Student: The target is the NTP pyrophosphohydrolase MazG-like domain-containing protein: MEVKYVQEKLKEMYFKKDSERGVYATFTWLVEEIGELAEALLSNNKDSIEEELADVIAWAFSIANLANIDVEEALRKKYKL

The starting antibody Fv, with heavy (HC) and light (LC) chains each numbered sequentially, is: VH: QVQLVQSGAEVKKPGSSVKVSCKASGGTFSNLLISWVRQAPGQGLEWMGWILPINGKTNYAQKFQGRVIITADESSNTAYMELNSLKSEDTAVYYCAKPRLLILGGVFFPLGPRFEIWGQGTMVTVSS VL: DIVLTQTPLSLPVSLGDQASISCRSSQSLDEGPGITPLHWYLQKPGQSPKLLIYKRYRRFSGVPDRFSGSGSGTDFTLKISRVEAEDLGVYFCSQGVEDYPITFGAGTKLELK

This is the structural model for those sequences.
Amino acid sequence: MEVKYVQEKLKEMYFKKDSERGVYATFTWLVEEIGELAEALLSNNKDSIEEELADVIAWAFSIANLANIDVEEALRKKYKL
Amino acid sequence: QVQLVQSGAEVKKPGSSVKVSCKASGGTFSNLLISWVRQAPGQGLEWMGWILPINGKTNYAQKFQGRVIITADESSNTAYMELNSLKSEDTAVYYCAKPRLLILGGVFFPLGPRFEIWGQGTMVTVSS
Amino acid sequence: DIVLTQTPLSLPVSLGDQASISCRSSQSLDEGPGITPLHWYLQKPGQSPKLLIYKRYRRFSGVPDRFSGSGSGTDFTLKISRVEAEDLGVYFCSQGVEDYPITFGAGTKLELK
């Protein structure tokens, strides 16, 4: 599964709602999901860790979509991939 | 851990007012979003409004706009809900409760409010 | 306002039964990945409500794993795999969608047959 494909699918699903709430509210949801991931790690529940980690990554893509950033290109540029 | 303790039961006549208190302990009172929810006997739950004590900002349900006043006193760590022009339909248990709140850069985010902590409830009976 | 419709209003059970409670909303509650602000509470007789499940499926601290939440969009379900005596009471769903007033379902009374 390609990073560009994931980013495009999440944009189709959530970009309208994320645009309506704005970048700061969208970022706040990311912080909330990081908190959920922290709780999952403390409980050592692998299924919960998987779910919350996927949600954290999805919210990071929401930020990228609001900022019009191609995540695959950003990663390639920063880490010389 | 935050605890919410409410004032005792009250009996009121129609047309009067009631002021229920909610004292918080454990945590920073000014950062607790204090909410009020009521429940008529044998009925469901009804959100009334909330206050953020640090800036005094309130939000009221439309049904109660104009009749409810929610206030906070930081010196006593106490929030108050005053309901005016009481009717028999206002007979209910009144709860204070707090949702999870995230504060970033001085901005407050209730984040899909869910009430994690509830006071014990205050019965208000309105009868002639 | 977002209307939450619970079914059934009364659910008679025997101890050890599975129980299933439905909550239907008048509009989608999806706010984003992992963010569906549909919550479940239990109110035991003479007590304040207690949070059980938040954001559709997440169990609140101390809630036994026999409780589970599921659903999407407008249709949500609370399940209890084996009902215990301490589970009896009234179950409420609630929503906390951004820019809408908080609302509750009318409740489902879980009671012995």
């Amino acid at each position: 599964m390609e990073v560009k494909y994931v980013q495009e699918k999440l944009k189709e699903m959530y970009f309208k709602k994320d645009s309506e709430r704005g970048v700061y509210a969208t970022f706040t949801w990311l912080v909330e999901e990081i908190g959920e991931l922290a709780e999952a790690l403390l409980s050592n529940n692998k299924d919960s860790i998987e779910e919350e980690l996927a949600d954290v990554i999805a919210w990071a893509f929401s930020i990228a979509n609001l900022a019009n950033i191609d995540v695959e290109e950003a990663l390639r540029k920063k880490y010389k991939l | 851990q935050v605890q919410l303790v409410q004032s005792g039961a009250e009996v009121k006549k129609p047309g009067s007012s009631v002021k229920v208190s909610c004292k918080a302990s454990g945590g920073t009172f000014s950062n607790l979003l204090i909410s009020w929810v009521r429940q008529a006997p044998g009925q469901g739950l009804e959100w009334m409004g909330w206050i953020l004590p640090i800036n005094g900002k309130t939000n009221y349900a439309q049904k109660f706009q104009g009749r409810v006043i929610i206030t906070a006193d930081e010196s006593s760590n106490t929030a108050y809900m005053e309901l005016n022009s009481l009717k028999s339909e206002d007979t209910a248990v009144y709860y204070c409760a707090k949702p999870r709140l995230l504060i970033l850069g001085g901005v407050f985010f209730p984040l899909g409010p869910r009430f994690e902590i509830w006071g014990q409830g205050t019965m208000v009976t309105v009868s002639s | 306002d977002i209307v939450l419709t619970q079914t059934p209003l009364s659910l008679p059970v025997s101890l050890g039964d599975q129980a299933s409670i439905s909550c239907r909303s008048s509009q989608s509650l999806d706010e984003g990945p992992g963010i569906t602000p549909l919550h479940w509470y239990l109110q035991k007789p003479g007590q304040s409500p207690k949070l059980l499940i938040y954001k559709r499926y997440r169990r609140f601290s101390g809630v036994p794993d026999r409780f589970s939440g599921s659903g999407s969009g407008t249709d949500f379900t609370l399940k209890i795999s084996r009902v215990e005596a301490e589970d009896l009471g009234v179950y409420f769903c609630s929503q906390g969608v951004e820019d809408y007033p908080i609302t509750f379902g009318a409740g489902t009374k879980l009671e012995l047959k």

Tutor: All structures and outcomes here are computational predictions, untested by experiment.

Student: The first mutant combines HC G112N and LC P33V. HC Gly112 grazes target Trp29, while LC Pro33 nestles against target Tyr14, Ala58 and Trp59, with a backbone hydrogen bond to the last. Is this a gain or a loss for binding?

Tutor: A predicted loss, with no reliable bound structure. Proline's rigid ring may shape CDR-L1 to fit that aromatic patch, though either mutation could be responsible.

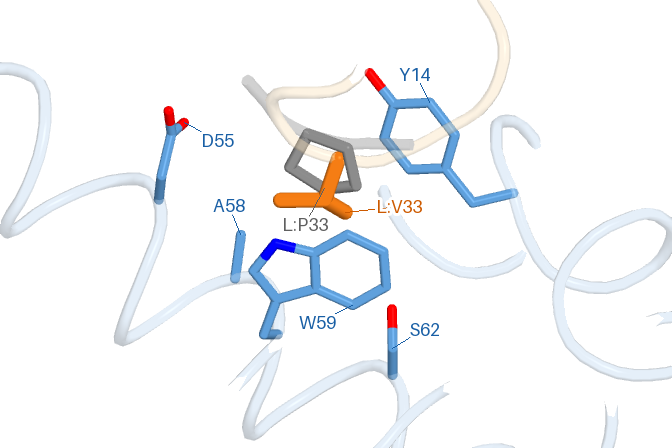
LC P33V near target Tyr14, Ala58 and Trp59, with the old side chain gray, the new one orange and target residues blue. Throughout, dashed lines are the polar contacts of just the one model drawn; only those that persist from model to model count as bonds in the text.

Student: Next come HC G112F with LC G34P, I35D and R58I. HC Gly112 skims target Trp29, and LC Gly34 skims target Glu33 and Asp55. LC Ile35 rests on target Trp29, Glu33 and Trp59, and LC Arg58 forms salt bridges with target Glu33, Glu36, Glu52 and Asp55. Would this give me a better binder?

Tutor: No, a worse one is predicted, and its placement is uncertain. Adding an acid and removing a base probably both suit this acidic surface poorly.

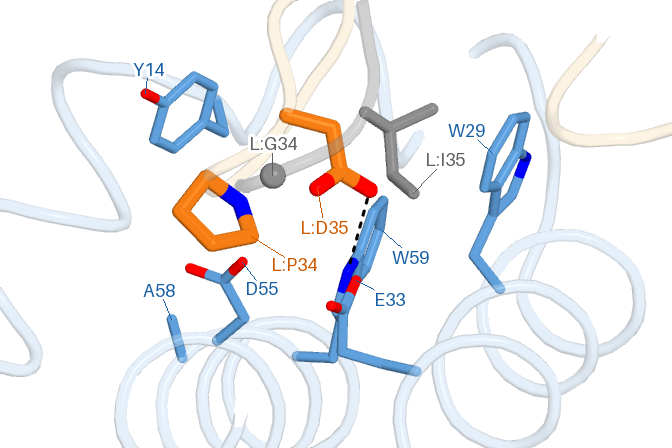
LC I35D and G34P near target Trp29, Glu33, Asp55 and Trp59.

Student: Take HC R114Y with LC P33L, Y57R and R58K. HC Arg114 pairs with target Glu32 and Glu36, LC Pro33 occupies the aromatic patch, LC Tyr57 brushes target Glu51, Glu52 and Asp55, and LC Arg58 bridges the acidic cluster. Characterise the outcome.

Tutor: Impaired binding is predicted, without a trustworthy complex. Lysine keeps the charge but may not span several acids as arginine can, and the other mutations could also contribute.

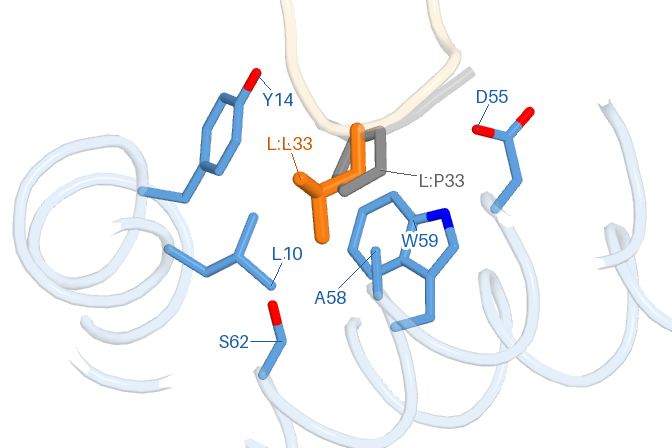
LC P33L near target Leu10, Tyr14 and Trp59.

Student: LC E31Y and P33F replace that same proline and LC Glu31, which has a salt bridge to target Lys17 and a backbone hydrogen bond to target Arg21. Does affinity rise or fall?

Tutor: Predicted affinity falls, and no clear binding mode emerges. The aromatic rings may crowd the loop while sacrificing a charge pair.

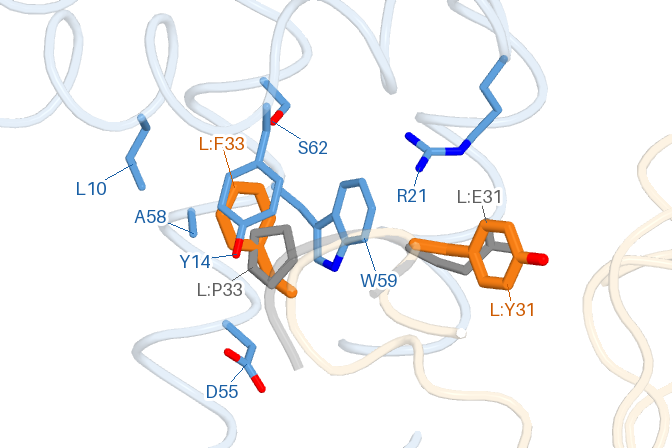
LC P33F and E31Y near target Tyr14, Arg21 and Trp59.

Student: Consider HC L111M with LC G32F, P33I and R58H. Besides the patch-filling proline and acid-bridging arginine, this changes HC Leu111, lying against target Thr28, Trp29 and Glu32, and LC Gly32, just reaching target Tyr14 and Trp59. Gain or loss?

Tutor: A computed loss, with the docking unresolved. Extra bulk may distort CDR-L1, and mostly neutral histidine is probably a poor partner for clustered acids.

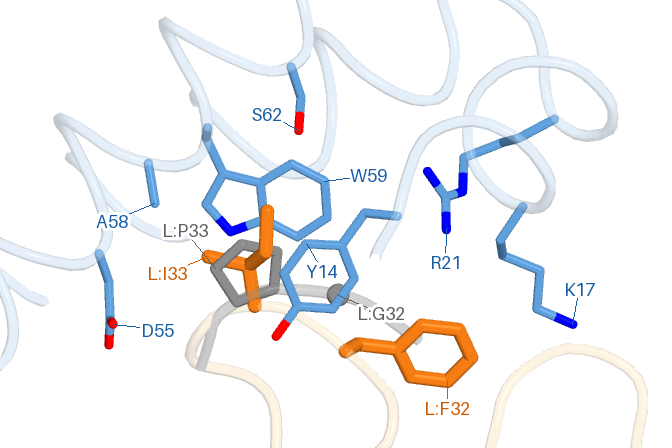
LC P33I and G32F near target Tyr14, Lys17 and Trp59.

Student: Now HC R114Y with LC D30G, G34L and I35W. HC Arg114 pairs with target acids, LC Asp30 grazes target Tyr14 and Lys17, LC Gly34 lies by target Asp55, and LC Ile35 meets the target tryptophans. Would ordering this get me a better binder?

Tutor: No, it is expected to be worse, and it has no dependable placement. Leucine and tryptophan may be too large for this stretch of loop.

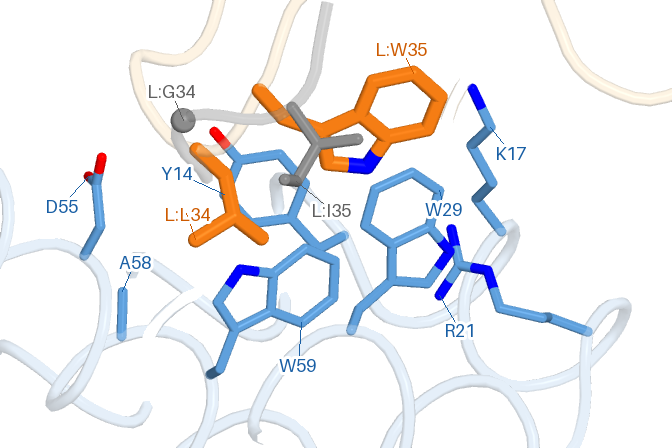
LC G34L and I35W near target Trp29, Asp55 and Trp59.

Student: LC P33H and K55N change the proline in the aromatic patch and LC Lys55, which forms salt bridges from CDR-L2 to target Glu32, Glu33 and Glu36. How would you characterise binding?

Tutor: Impaired, in the prediction, with no credible arrangement to inspect. Asparagine cannot replace lysine's charge, and histidine may fit the patch less neatly.

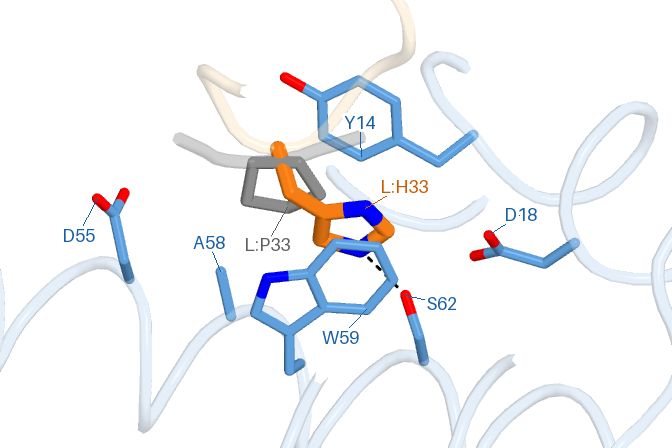
LC P33H near target Tyr14, Asp18 and Trp59.

Student: Next is HC R100N with LC D30K, I35Y and K55L. HC Arg100 pairs with target Glu32, as does LC Lys55. LC Asp30 skims target Lys17, and LC Ile35 contacts the target tryptophans. Is affinity lost or gained?

Tutor: Modelled affinity is lost, and the complex is uncertain. Removing positive charges around target Glu32 or crowding the tryptophans could explain it.

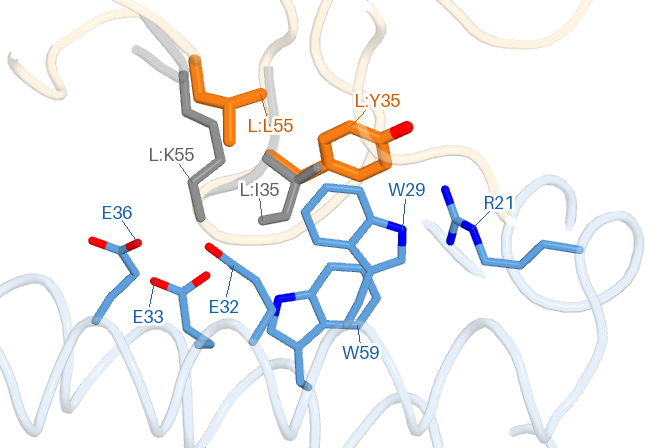
LC I35Y and K55L near target Trp29, Glu32, Glu36 and Trp59.

Student: LC G34K and Y57K replace residues that only brush target Asp55 and neighbouring acids. A gain or a loss, in your view?

Tutor: A predicted loss, without a convincing bound structure. Complementary charge is apparently not enough, perhaps because LC position 34 needs glycine's small size or backbone freedom.

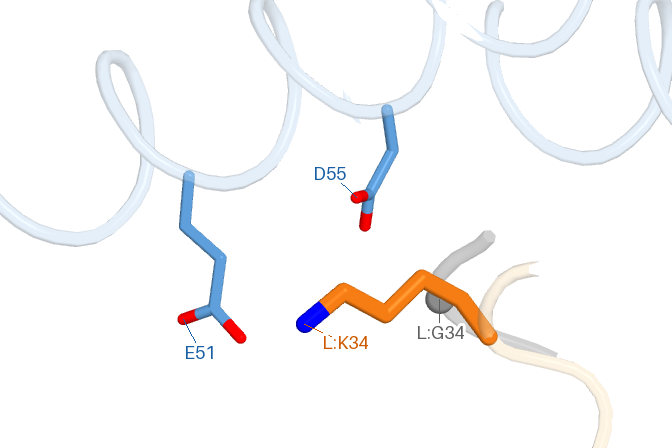
LC G34K near target Glu51 and Asp55.

Student: What about HC L104F with LC I35V? HC Leu104, in CDR-H3, leans on target Phe27 and Thr28, and LC Ile35 on target Trp29, Glu33 and Trp59. Would I get a better binder?

Tutor: Yes, a better one is predicted, and it becomes the best design so far. HC Phe104 meets target Tyr24 and Phe27, while LC Val35 keeps the tryptophan contacts. LC Tyr57 gains a hydrogen bond to target Glu52, though HC Leu102 leaves target Val31. Aromatic packing or an easier CDR-L1 fit could account for the gain.

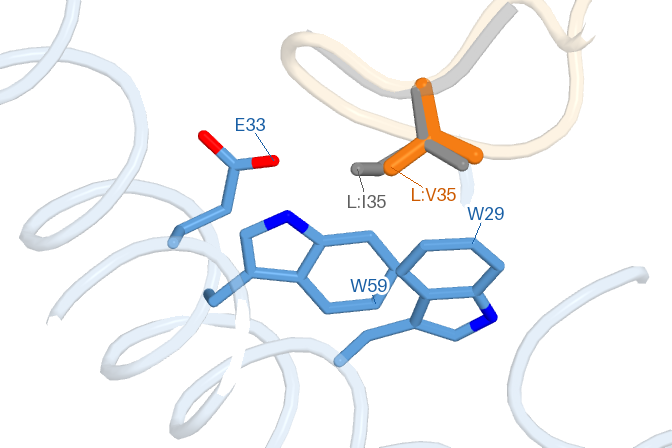
LC I35V near target Trp29, Glu33 and Trp59.

Student: On that background come HC R100W, F104L and L111G with LC R58K. Both arginines form salt bridges with target acids, HC Phe104 touches target Tyr24 and Phe27, and HC Leu111 covers target Thr28, Trp29 and Glu32. Characterise the outcome.

Tutor: Predicted binding is greatly impaired, with no reliable docking. Glycine removes a hydrophobic side chain and tryptophan removes a charge, so several losses may add up.

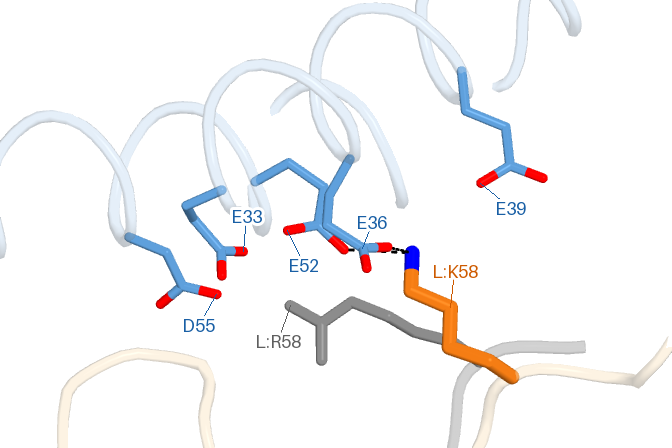
LC R58K near target Glu33, Glu36, Glu52 and Asp55.

Student: HC R100H with LC P37L replaces the arginine paired with target Glu32 and a proline with no lasting target contact. Does this lose or gain affinity against the best design so far?

Tutor: It gains predicted affinity, and both mutations are kept. HC His100 only grazes target Glu32, but LC Leu37 reaches target Trp29. HC Leu102 now meets target Glu32 and LC Glu31 forms a salt bridge with target Arg21, while LC Tyr57 loses its bond to target Glu52. The added packing may outweigh the lost arginine salt bridge.

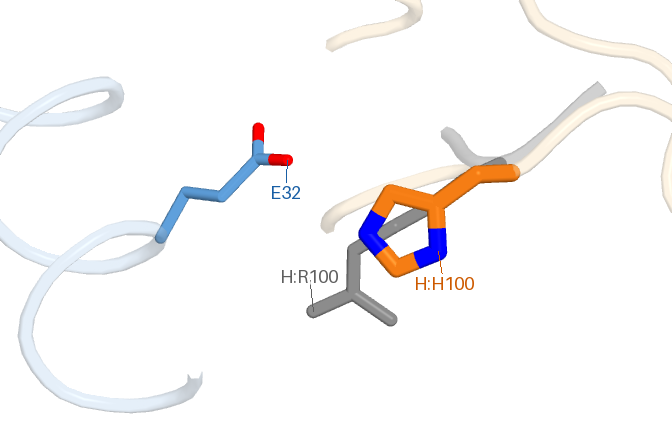
HC R100H near target Glu32.

Student: HC G105L and LC R56A both change residues without steady contact with the target. Gain or loss?

Tutor: Seemingly neither: predicted binding is about the same, so the mutant is not kept. HC Leu105 touches target Tyr24, while LC Ala56 stays out of contact. An extra contact need not bring a benefit.

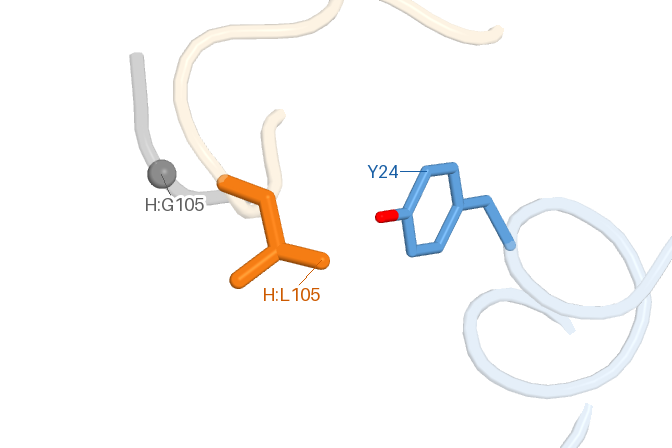
HC G105L near target Tyr24.

Student: Now LC G34W and V35S. LC Gly34 currently makes a backbone hydrogen bond to target Asp55, and LC Val35 sits against target Trp29 and Trp59. Would this be a better binder?

Tutor: No, a far worse one is predicted, with its position unresolved. Tryptophan may displace the loop, and serine offers little nonpolar surface to the target's rings.

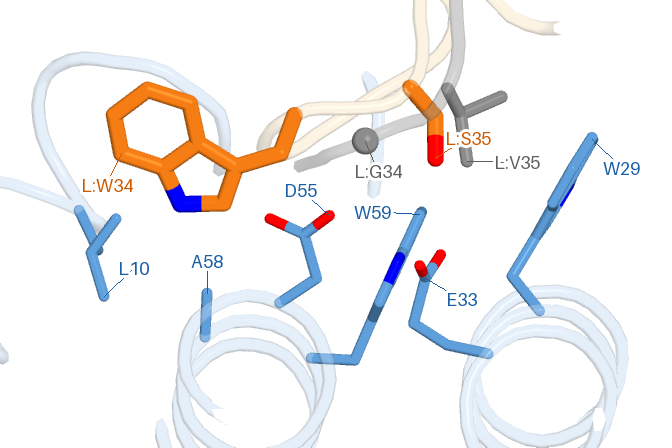
LC G34W and V35S near target Trp29, Asp55 and Trp59.

Student: Take HC F104Y with LC G34S, Y54H and E98R. HC Phe104 touches target Phe27, LC Gly34 bonds to target Asp55, and framework LC Tyr54 hydrogen-bonds to target Glu36. LC Glu98 pairs with target Arg21 and hydrogen-bonds to target Trp29. How does binding fare?

Tutor: It is computed to be severely impaired. HC Tyr104 contacts target Tyr24 and Phe27, and LC Ser34 hydrogen-bonds to target Glu33 and Asp55. However, LC His54 hardly reaches target Glu36, and LC Arg98 sits against the like-charged target Arg21. LC Glu31 gains packing but loses its salt bridge to target Lys17, and LC Lys55 loses its bridge to target Glu33. Poorer charge matching probably outweighs the new contacts.

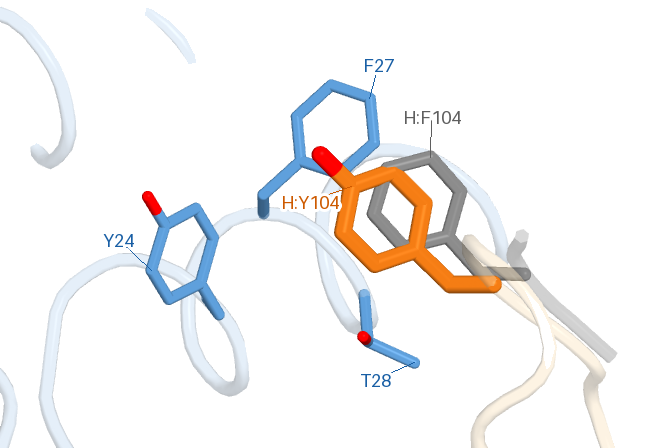
HC F104Y near target Tyr24, Phe27 and Thr28.

Student: HC L102E and LC G34H replace a leucine lying on target Thr28 and Glu32 and the glycine bonded to target Asp55. Does affinity go up or down?

Tutor: Predicted affinity drops sharply, leaving no trustworthy complex. The new glutamate is probably repelled by target Glu32, and histidine may disturb CDR-L1.

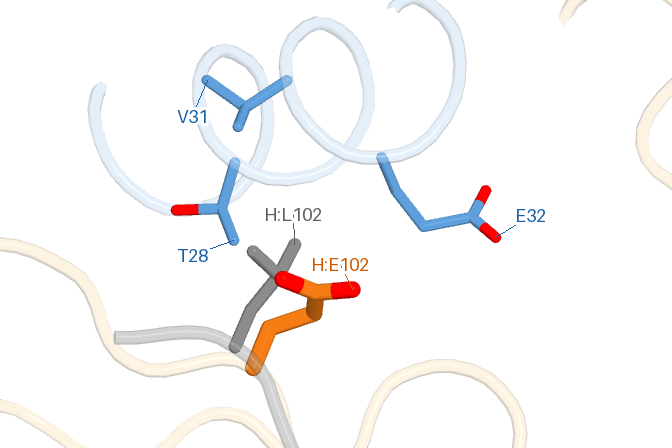
HC L102E near target Thr28, Val31 and Glu32.

Student: HC F109Y and LC G34Y change a phenylalanine resting on target Thr28 and that same glycine. Is this a gain or a loss?

Tutor: A large predicted loss, with no clear binding mode. Every mutant replacing LC Gly34 has fared worse, which casts suspicion there, although the added hydroxyl on HC Tyr109 could also matter.

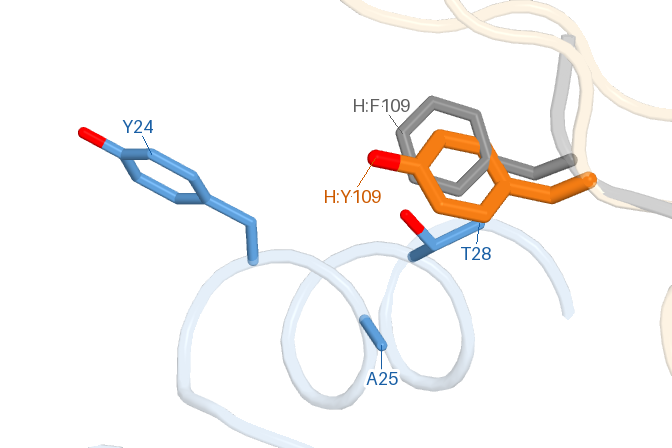
HC F109Y near target Tyr24, Ala25 and Thr28.

Student: Consider HC P99L and V107G with LC T36S and R56A. None of these loop residues touches the target consistently. Would ordering this give me a better binder?

Tutor: Yes, the prediction is better, and all four mutations are kept. The new residues make no steady target contact either. HC His100 settles against target Glu32, and HC Leu102 and HC Phe104 against target Val31. Meanwhile LC Glu31 loses its salt bridge to target Lys17, and LC Glu98 its bonds to target Arg21 and Trp29. CDR-H3 may be reshaped, but the contacts alone do not explain the gain.

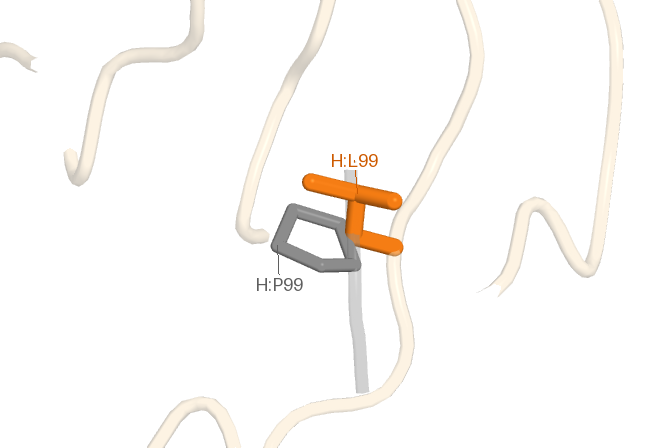
HC P99L, with no target residue close enough to be drawn.

Student: Which design is best overall?

Tutor: That one, which is predicted to bind far better than the start and has a confidently modelled interface. It carries HC P99L, R100H, L104F and V107G, with LC I35V, T36S, P37L and R56A.

Its sequence is: VH: QVQLVQSGAEVKKPGSSVKVSCKASGGTFSNLLISWVRQAPGQGLEWMGWILPINGKTNYAQKFQGRVIITADESSNTAYMELNSLKSEDTAVYYCAKLHLLIFGGGFFPLGPRFEIWGQGTMVTVSS VL: DIVLTQTPLSLPVSLGDQASISCRSSQSLDEGPGVSLLHWYLQKPGQSPKLLIYKAYRRFSGVPDRFSGSGSGTDFTLKISRVEAEDLGVYFCSQGVEDYPITFGAGTKLELK

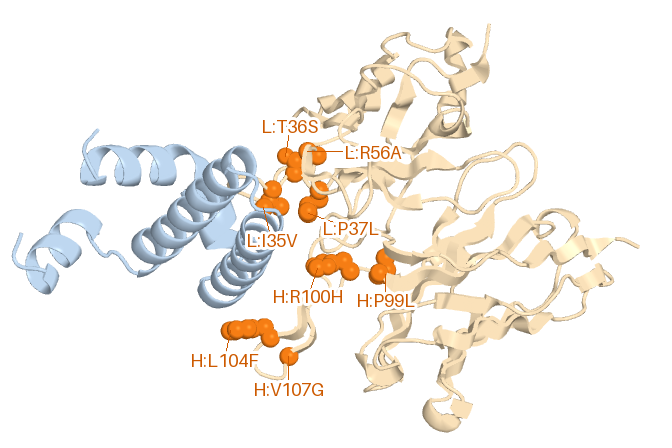
The final complex, with the target pale blue, the binder pale orange and side chains that differ from the start as orange spheres.

Student: What does this target want from a binder?

Tutor: Every mutant combines mutations, so individual preferences are inferences. The predictions favor positive side chains facing the target's helical acidic surface: LC Lys55 at target Glu32, Glu33 and Glu36, LC Arg58 extending to target Glu52 and Asp55, and HC Arg114 at target Glu32. LC Tyr54, LC Tyr57 and HC His100 add hydrogen bonds to these acids, while acidic LC Glu31 answers target Arg21.

They also favor a compact CDR-L1, with LC Pro33 against target Tyr14, Ala58 and Trp59, glycine at LC position 34, and the modest aliphatic LC Val35 and LC Leu37 at target Trp29. In CDR-H3, hydrophobic HC Leu102, Phe104, Phe109 and Leu111 cover the target helix from Phe27 to Glu32, and changes at noncontacting loop positions may improve the fit.

The predictions argue against replacing LC Pro33 or LC Gly34, putting aromatic or polar residues at LC position 35, giving up LC Lys55, LC Arg58 or HC Arg114, and placing like charges beside target Arg21 or Glu32.